# Substitutions in a minibinder against a DUF2442 protein

The target is a DUF2442 domain-containing protein from Bacteroidales.

Target sequence: MEMNIIKVWVDDEFVNIQDDKGQVWQERIADYPRLRYATKAQRDDFEYDNLGIHWEKLDEDLSFEGFVRNRPEQTNQLAQVFKRFPMINVSMLARHMGIPQSVFASYLCGLKKPSEKRKKEIEKALQELGDELSSVTLV

Starting binder sequence: SALRLAYRFAKLWAHENGLPTSLFDLLDSPEQGVEVVRRAEELGLTAEEAFESVMEDIDAARQ

Co-folded model of the target and the binder:
Amino acid sequence: MEMNIIKVWVDDEFVNIQDDKGQVWQERIADYPRLRYATKAQRDDFEYDNLGIHWEKLDEDLSFEGFVRNRPEQTNQLAQVFKRFPMINVSMLARHMGIPQSVFASYLCGLKKPSEKRKKEIEKALQELGDELSSVTLV
Amino acid sequence: SALRLAYRFAKLWAHENGLPTSLFDLLDSPEQGVEVVRRAEELGLTAEEAFESVMEDIDAARQ
Repeated sequence: MEMNIIKVWVDDEFVNIQDDKGQVWQERIADYPRLRYATKAQRDDFEYDNLGIHWEKLDEDLSFEGFVRNRPEQTNQLAQVFKRFPMINVSMLARHMGIPQSVFASYLCGLKKPSEKRKKEIEKALQELGDELSSVTLV
Repeated sequence: SALRLAYRFAKLWAHENGLPTSLFDLLDSPEQGVEVVRRAEELGLTAEEAFESVMEDIDAARQ
């Protein structure tokens, strides 16, 4: 079914689109690190066309078809952590833990699930990083 | 440029197929994002499988 999007607006929680039938779909800003950590002015600085929404300066692009696709709630807790903390370099964390980044990437995209042992190793690595960060002082 | 437009389409494709666009930040270049789409379409892979396969190549290149 082809949709005709006539209105796009960004509020404090959502990117919103509305079609010519009055239907509204949303994407949560917190799910997109490039939007989450942008200013309100940067989030409002978008253009859209018949395919989707483009934030040129943030290098983010969202498809209108992606908004309307009925996708089940994300169950991938690990992916959510790295969406919240994009300043963590995933490749370097994987290297620190001694696992290939492609294996870590498979967890983040949901292709594979980490074992219970692997989950605890990831948790430990993140908790150790948090402890080290909390002790940082600048002289 | 043509690469920047192709990469924009790759991110639209990712969002449409349920692959979080934030995962493209793990890639080393826009060309790799375009390659994810190519593999999914030409090899009949899911978005996740195509993404993981590109990440495997990045690992291999860094050894």

All structures here are computed models, and the binding outcomes drawn from them are predictions rather than measurements.

## Mutant 1

What does I58L do to the binder's affinity for the target?

Result: It raises predicted affinity over the starting design and is carried forward. In binder helix 4, isoleucine and leucine alike only graze target Q101, so the contacts do not explain the gain. Leucine's greater tendency to form helices may help.

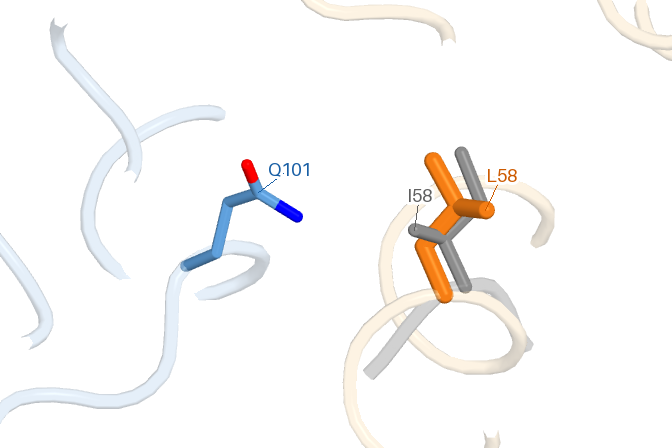
I58L beside target Q101, with the old side chain gray, the new one orange and target residues blue. Dashes in these pictures mark polar contacts in a single prediction; some don't hold up in repeat predictions, and the text doesn't count them.

## Mutant 2

Is it true that the Y7K, M55H mutant binds more poorly than the best design so far?

Result: Yes, predicted binding is far weaker, and both substitutions are dropped. Binder Y7 in helix 1 only brushes target D59, while M55 in helix 4 rests against target Q101, S102 and A105. The mutant cannot be placed reliably. Histidine may fit poorly where flexible methionine lies, but the two effects cannot be separated.

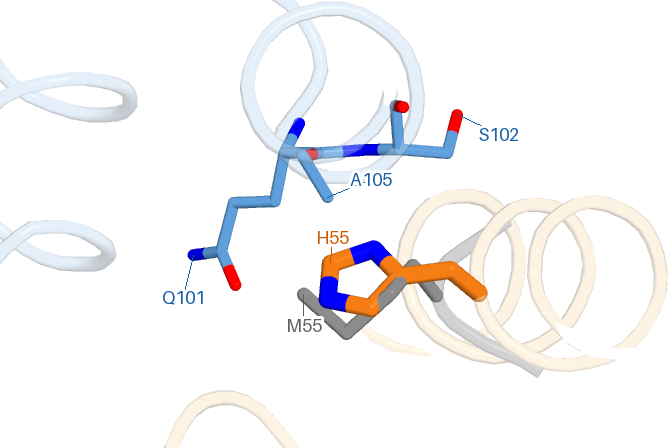
M55H with target Q101, S102 and A105.

## Mutant 3

After R4I, F51A and D59F, does the binder attach better than before?

Result: No, it is predicted to attach much less well, and none is kept. Binder R4 in helix 1 hardly reaches target E56. In helix 4, F51 covers target A105 and C109, and binder D59 hydrogen-bonds to target Q101 and S102. Losing either aromatic packing or hydrogen bonds could matter, though no dependable complex emerges.

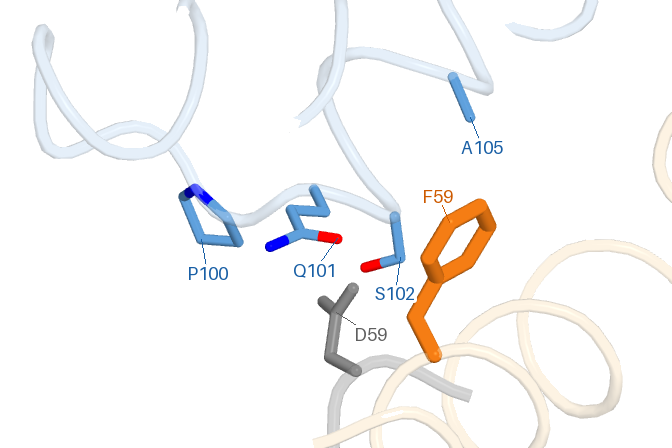
Binder D59F with target P100, Q101, S102 and A105.

## Mutant 4

Can L12Q be regarded as beneficial for engaging the target?

Result: No, it is predicted to be highly detrimental and is discarded. Binder L12 in helix 1 nestles among target L51, H54, D61, L62 and S63. With glutamine, the binder's placement is uncertain. Burying a polar amide in this patch is probably costly.

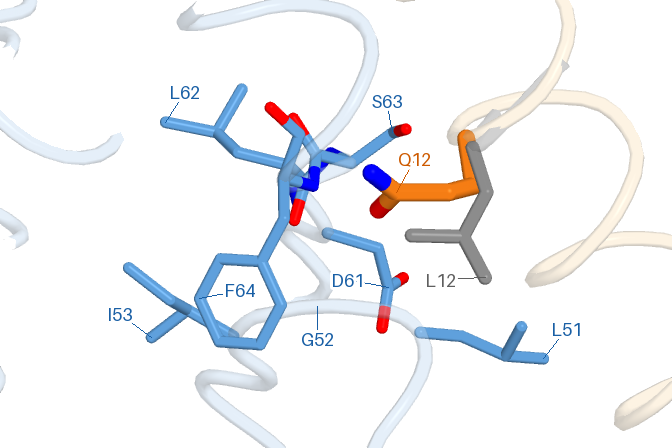
L12Q laid onto the earlier design's pose, near target L51, D61, L62 and S63.

## Mutant 5

What does L12S do to affinity?

Result: It lowers predicted affinity sharply, so leucine stays. Again the model settles on no trustworthy arrangement. Serine is polar and probably too short to replace leucine against target H54 and L62. Together with glutamine, it suggests a need for nonpolar bulk here.

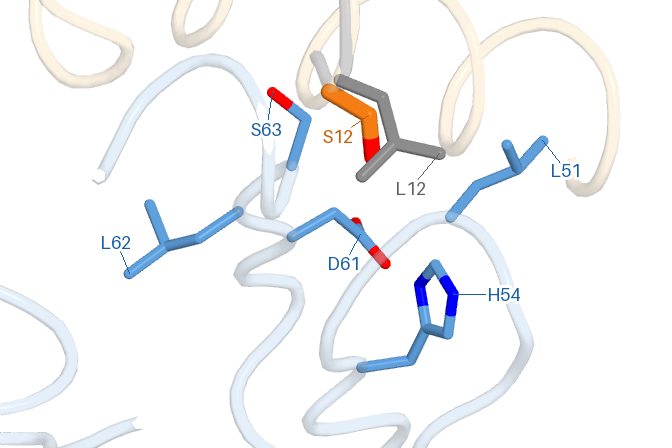
L12S with target L51, H54, D61, L62 and S63.

## Mutant 6

Do L23R, D25E and L26R make binding poorer than in the best design so far?

Result: Yes, far poorer in the prediction, and all are rejected. In binder helix 2, L23 lies against target L108 and C109, D25 forms a salt bridge with target R34, and L26 meets target V90. Afterwards, R23 only skims target L108, E25 touches target P33 without the bridge, and R26 meets target N89.

The binder also shifts, and its E48 and F51 lose contact with target C109. Charged arginines plausibly suit these nonpolar patches badly, although no substitution is isolated.

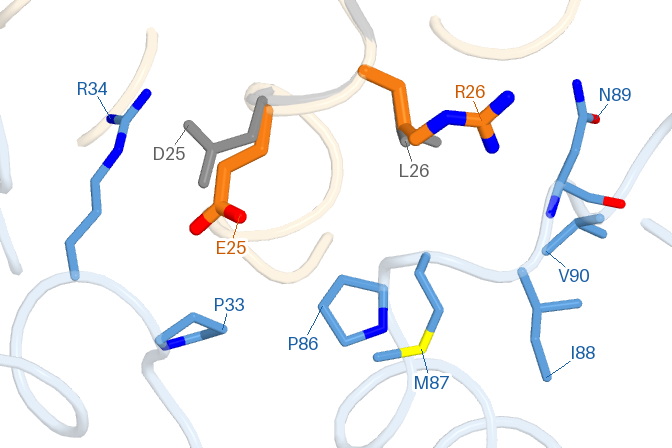
L26R and D25E, with the old binder laid onto the new pose, near target P33, R34, N89 and V90.

## Mutant 7

Does the binder attach better after E48R?

Result: No, computed attachment is much weaker, and this mutant is set aside. Binder E48 in helix 4 leans on target C109 and L111. The arginine version reverses the charge and gives no reliable complex, leaving the drop unexplained by contacts.

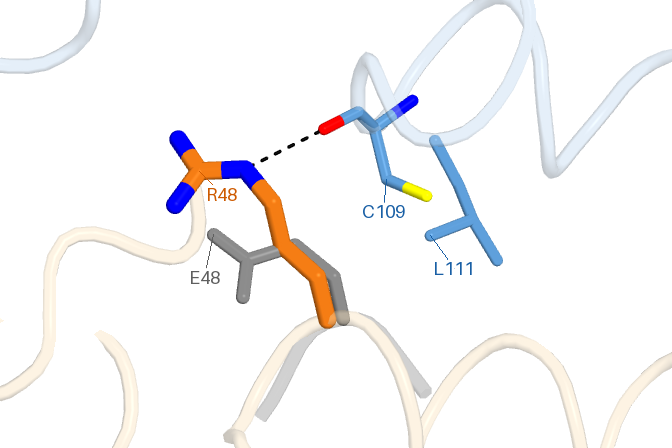
E48R with target C109 and L111.

## Mutant 8

Is P20D beneficial for engaging the target?

Result: Yes, it is predicted to be beneficial, and it joins I58L. Proline in this binder loop scarcely touches target K83, whereas aspartate forms a salt bridge with it. Giving the lysine an oppositely charged partner is the likely source of the gain.

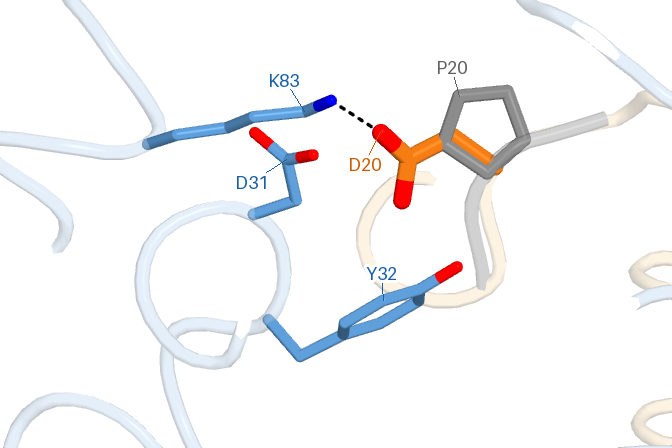
P20D with target D31, Y32 and K83.

## Mutant 9

What do K11Y, H15S and L58T do to affinity?

Result: They greatly lower predicted affinity and are not retained. In helix 1, binder K11 forms salt bridges with target D59 and D61. Binder H15 hydrogen-bonds to target E27 and S63 while fitting against L62, G66 and F67. Binder L58 has little target contact.

The mutant's position is unresolved. Losing lysine's charge and histidine's ring are plausible causes, and threonine might also weaken helix 4.

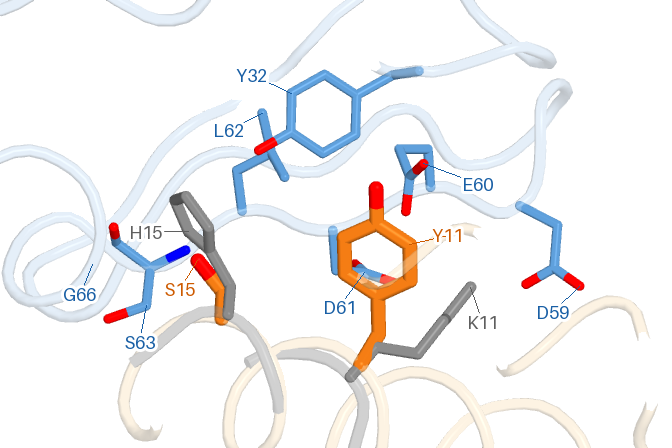
H15S and K11Y laid onto the earlier design's pose, near target Y32, D59, D61 and S63.

## Mutant 10

With P20D now present, is it true that the E48R mutant binds more poorly than the best design so far?

Result: No, predicted binding is comparable, and the mutant is not adopted. Like glutamate, binder R48 contacts target L111. It trades packing against target C109 for a hydrogen bond to that backbone, reaches target P72 and forms a salt bridge with target E73. The contrast with mutant 7 suggests that the effect depends on the surrounding sequence.

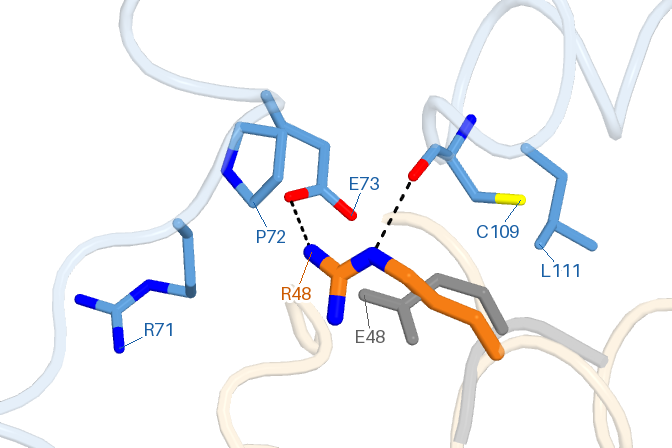
E48R with target P72, E73, C109 and L111.

## Mutant 11

After L23Q, does the binder attach better than before?

Result: No, it is expected to attach far less well, so leucine remains. Binder L23 sits against target L108 and C109, while the glutamine mutant has no convincing placement. As with arginine in mutant 6, a polar group seems ill suited to this hydrophobic surface.

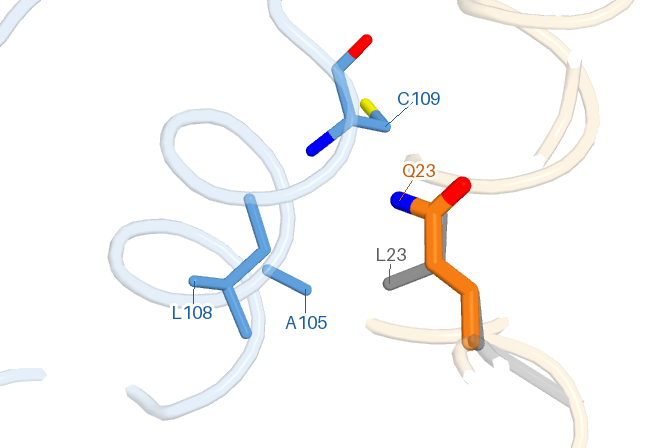
L23Q laid onto the earlier design's pose, near target A105, L108 and C109.

## Mutant 12

Can E56S in the binder be regarded as beneficial?

Result: No, it is inconsequential for predicted binding and is left out. Glutamate in helix 4 rests on target S102, which serine only grazes. That contact apparently contributes little.

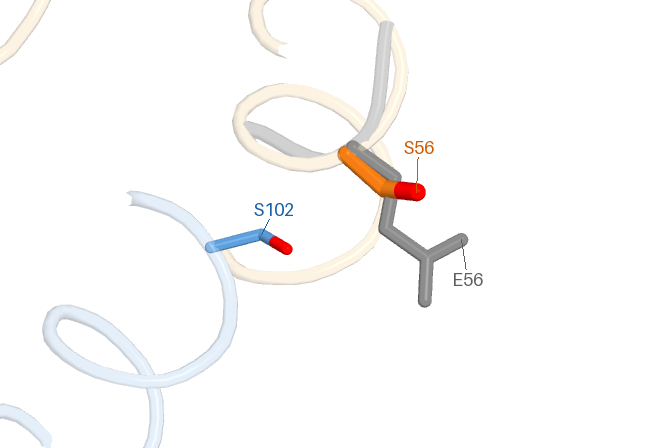
Binder E56S with target S102.

## Mutant 13

What do E16R, L27F and E56R do to the binder's affinity?

Result: They raise predicted affinity, and all are carried forward. Binder E16 in helix 1 sits near the likewise negative target E65. R16 instead forms a salt bridge with it, plus backbone hydrogen bonds with target S63 and R69. Binder L12 and H15 also gain hydrogen bonds to S63.

Binder loop position 27 makes no lasting target contact either way, and R56 lies near the like charge of target K112. Turning repulsion into attraction at position 16 is the likeliest explanation, but it is not tested alone.

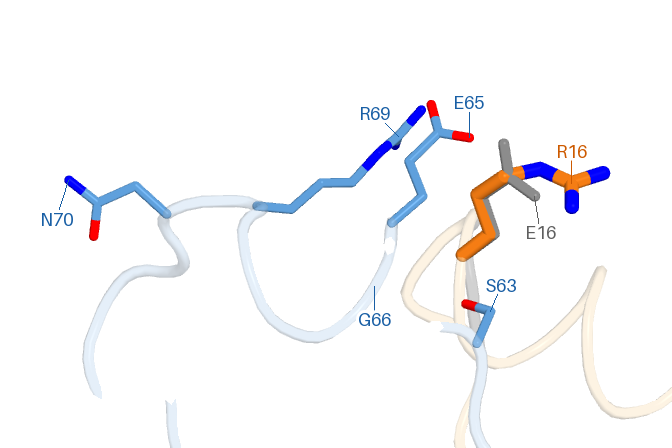
E16R with target S63, E65 and R69.

## Mutant 14

Does the S22F, E48R mutant bind more poorly than the best design so far?

Result: No, it is predicted to bind more strongly, and both substitutions are kept. In binder helix 2, S22 touches only target P33, whereas the larger F22 also reaches target A79 and K83. Binder R48 preserves contact with target C109 and L111 and adds a hydrogen bond to the C109 backbone. Binder M55 exchanges packing for a backbone hydrogen bond with target Q101.

The ring may help by burying more surface, but E48R varies with context, so neither earns sole credit.

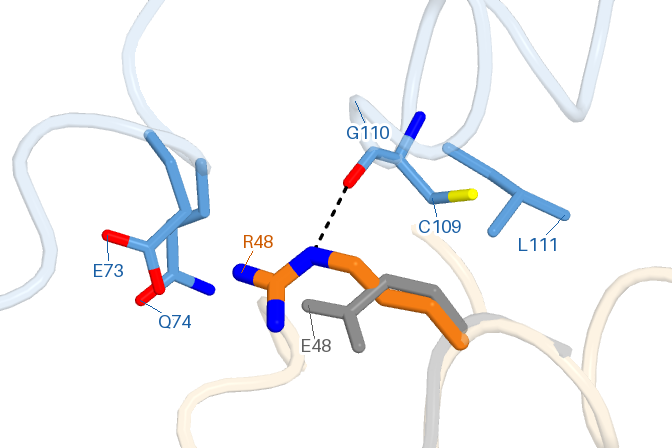
E48R with target E73, Q74, C109 and L111.

## Mutant 15

Does the binder attach better after R4S and K11E?

Result: No, modeled attachment is far weaker, and the pair is dropped. In helix 1, binder R4 pairs with target D59, and K11 with target D59 and D61. S4 makes no stable contact, and E11 merely brushes target R28. The binder moves, and its R8 loses target H54 and D61. Removing positive charges and adding a negative one probably drives the helix off this acidic patch.

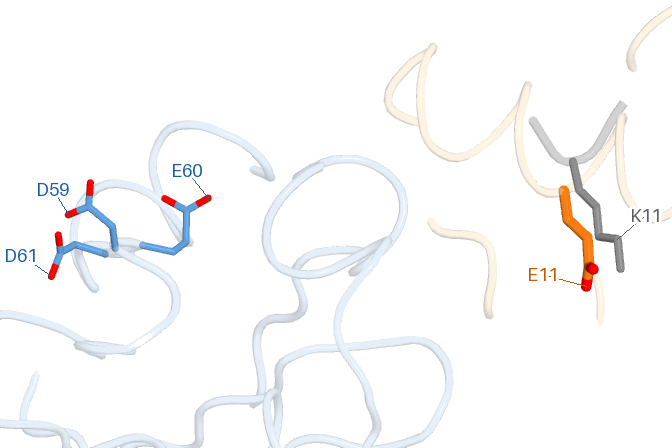
K11E with target D59, E60 and D61.

## Mutant 16

Are L12M and R62S beneficial for engaging the target?

Result: No, they are predicted to be detrimental, and neither is kept. Binder M12 retains most of leucine's contacts, exchanging target L62 for L51. In helix 4, binder R62 touches target S91 and hydrogen-bonds with target R95 and Q101, whereas S62 hardly reaches Q101. Binder M55 and D59 also lose hydrogen bonds to Q101. This thinner network may explain the decline, though methionine could contribute.

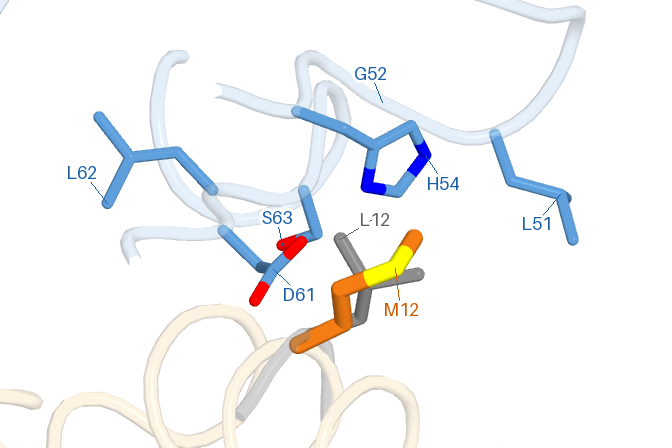
L12M with target L51, H54, D61, L62 and S63.

## Mutant 17

What does D59L in the binder do to affinity?

Result: It lowers predicted affinity steeply, so aspartate stays. Binder D59 hydrogen-bonds to the backbones and side chains of target Q101 and S102. Leucine simply lies against target S102 and S106. Despite some new contacts elsewhere, binder K11 loses its salt bridge to target D61, and F22 and L23 lose packing. Like mutant 3, this suggests that nonpolar bulk cannot replace aspartate's hydrogen bonds.

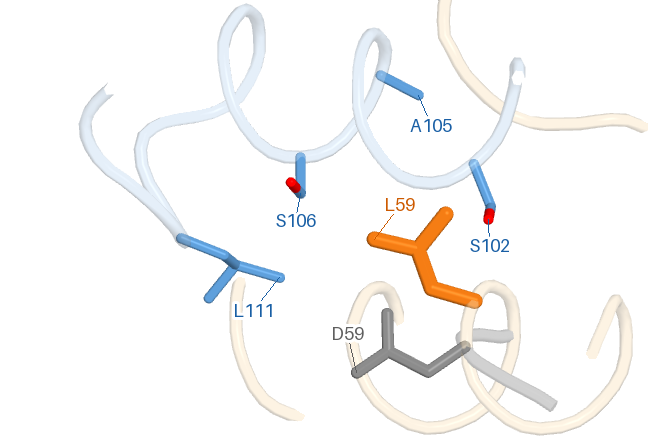
D59L, with the old binder laid onto the new pose, near target S102, A105, S106 and L111.

## The final design and what the target wants

The overall best is mutant 14, which carries E16R, P20D, S22F, L27F, E48R, E56R and I58L. It is predicted to bind far better than the starting design, with a confidently modeled interface.

Final sequence: SALRLAYRFAKLWAHRNGLDTFLFDLFDSPEQGVEVVRRAEELGLTAREAFESVMRDLDAARQ

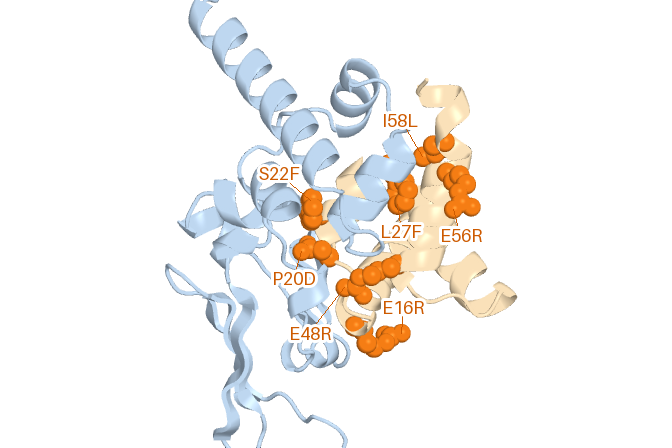
The final complex, with the target pale blue, the binder pale orange and side chains that differ from the start as orange spheres.

In binder helix 1, the predictions favor positive side chains at 4, 8, 11 and 16, facing target D59, D61 and E65. They also favor leucine at 12 and a ring that packs and hydrogen-bonds at 15. In the loop and helix 2, they favor aspartates at 20 and 25 for target K83 and R34, with hydrophobic side chains at 22, 23 and 26. In helix 4, they favor nonpolar F51 and M55 against target A105, leucine at 58, and hydrogen bonding from binder D59 and R62 around target Q101.

Single substitutions support the preferences at binder positions 12, 20, 23, 58 and 59, while the others rest on grouped substitutions or contacts alone. Position 56 appears tolerant, and 48 depends on context. The predictions disfavor polar replacements for binder L12 or L23, negative charge facing the target's acidic patch, and a hydrophobic residue in place of binder D59.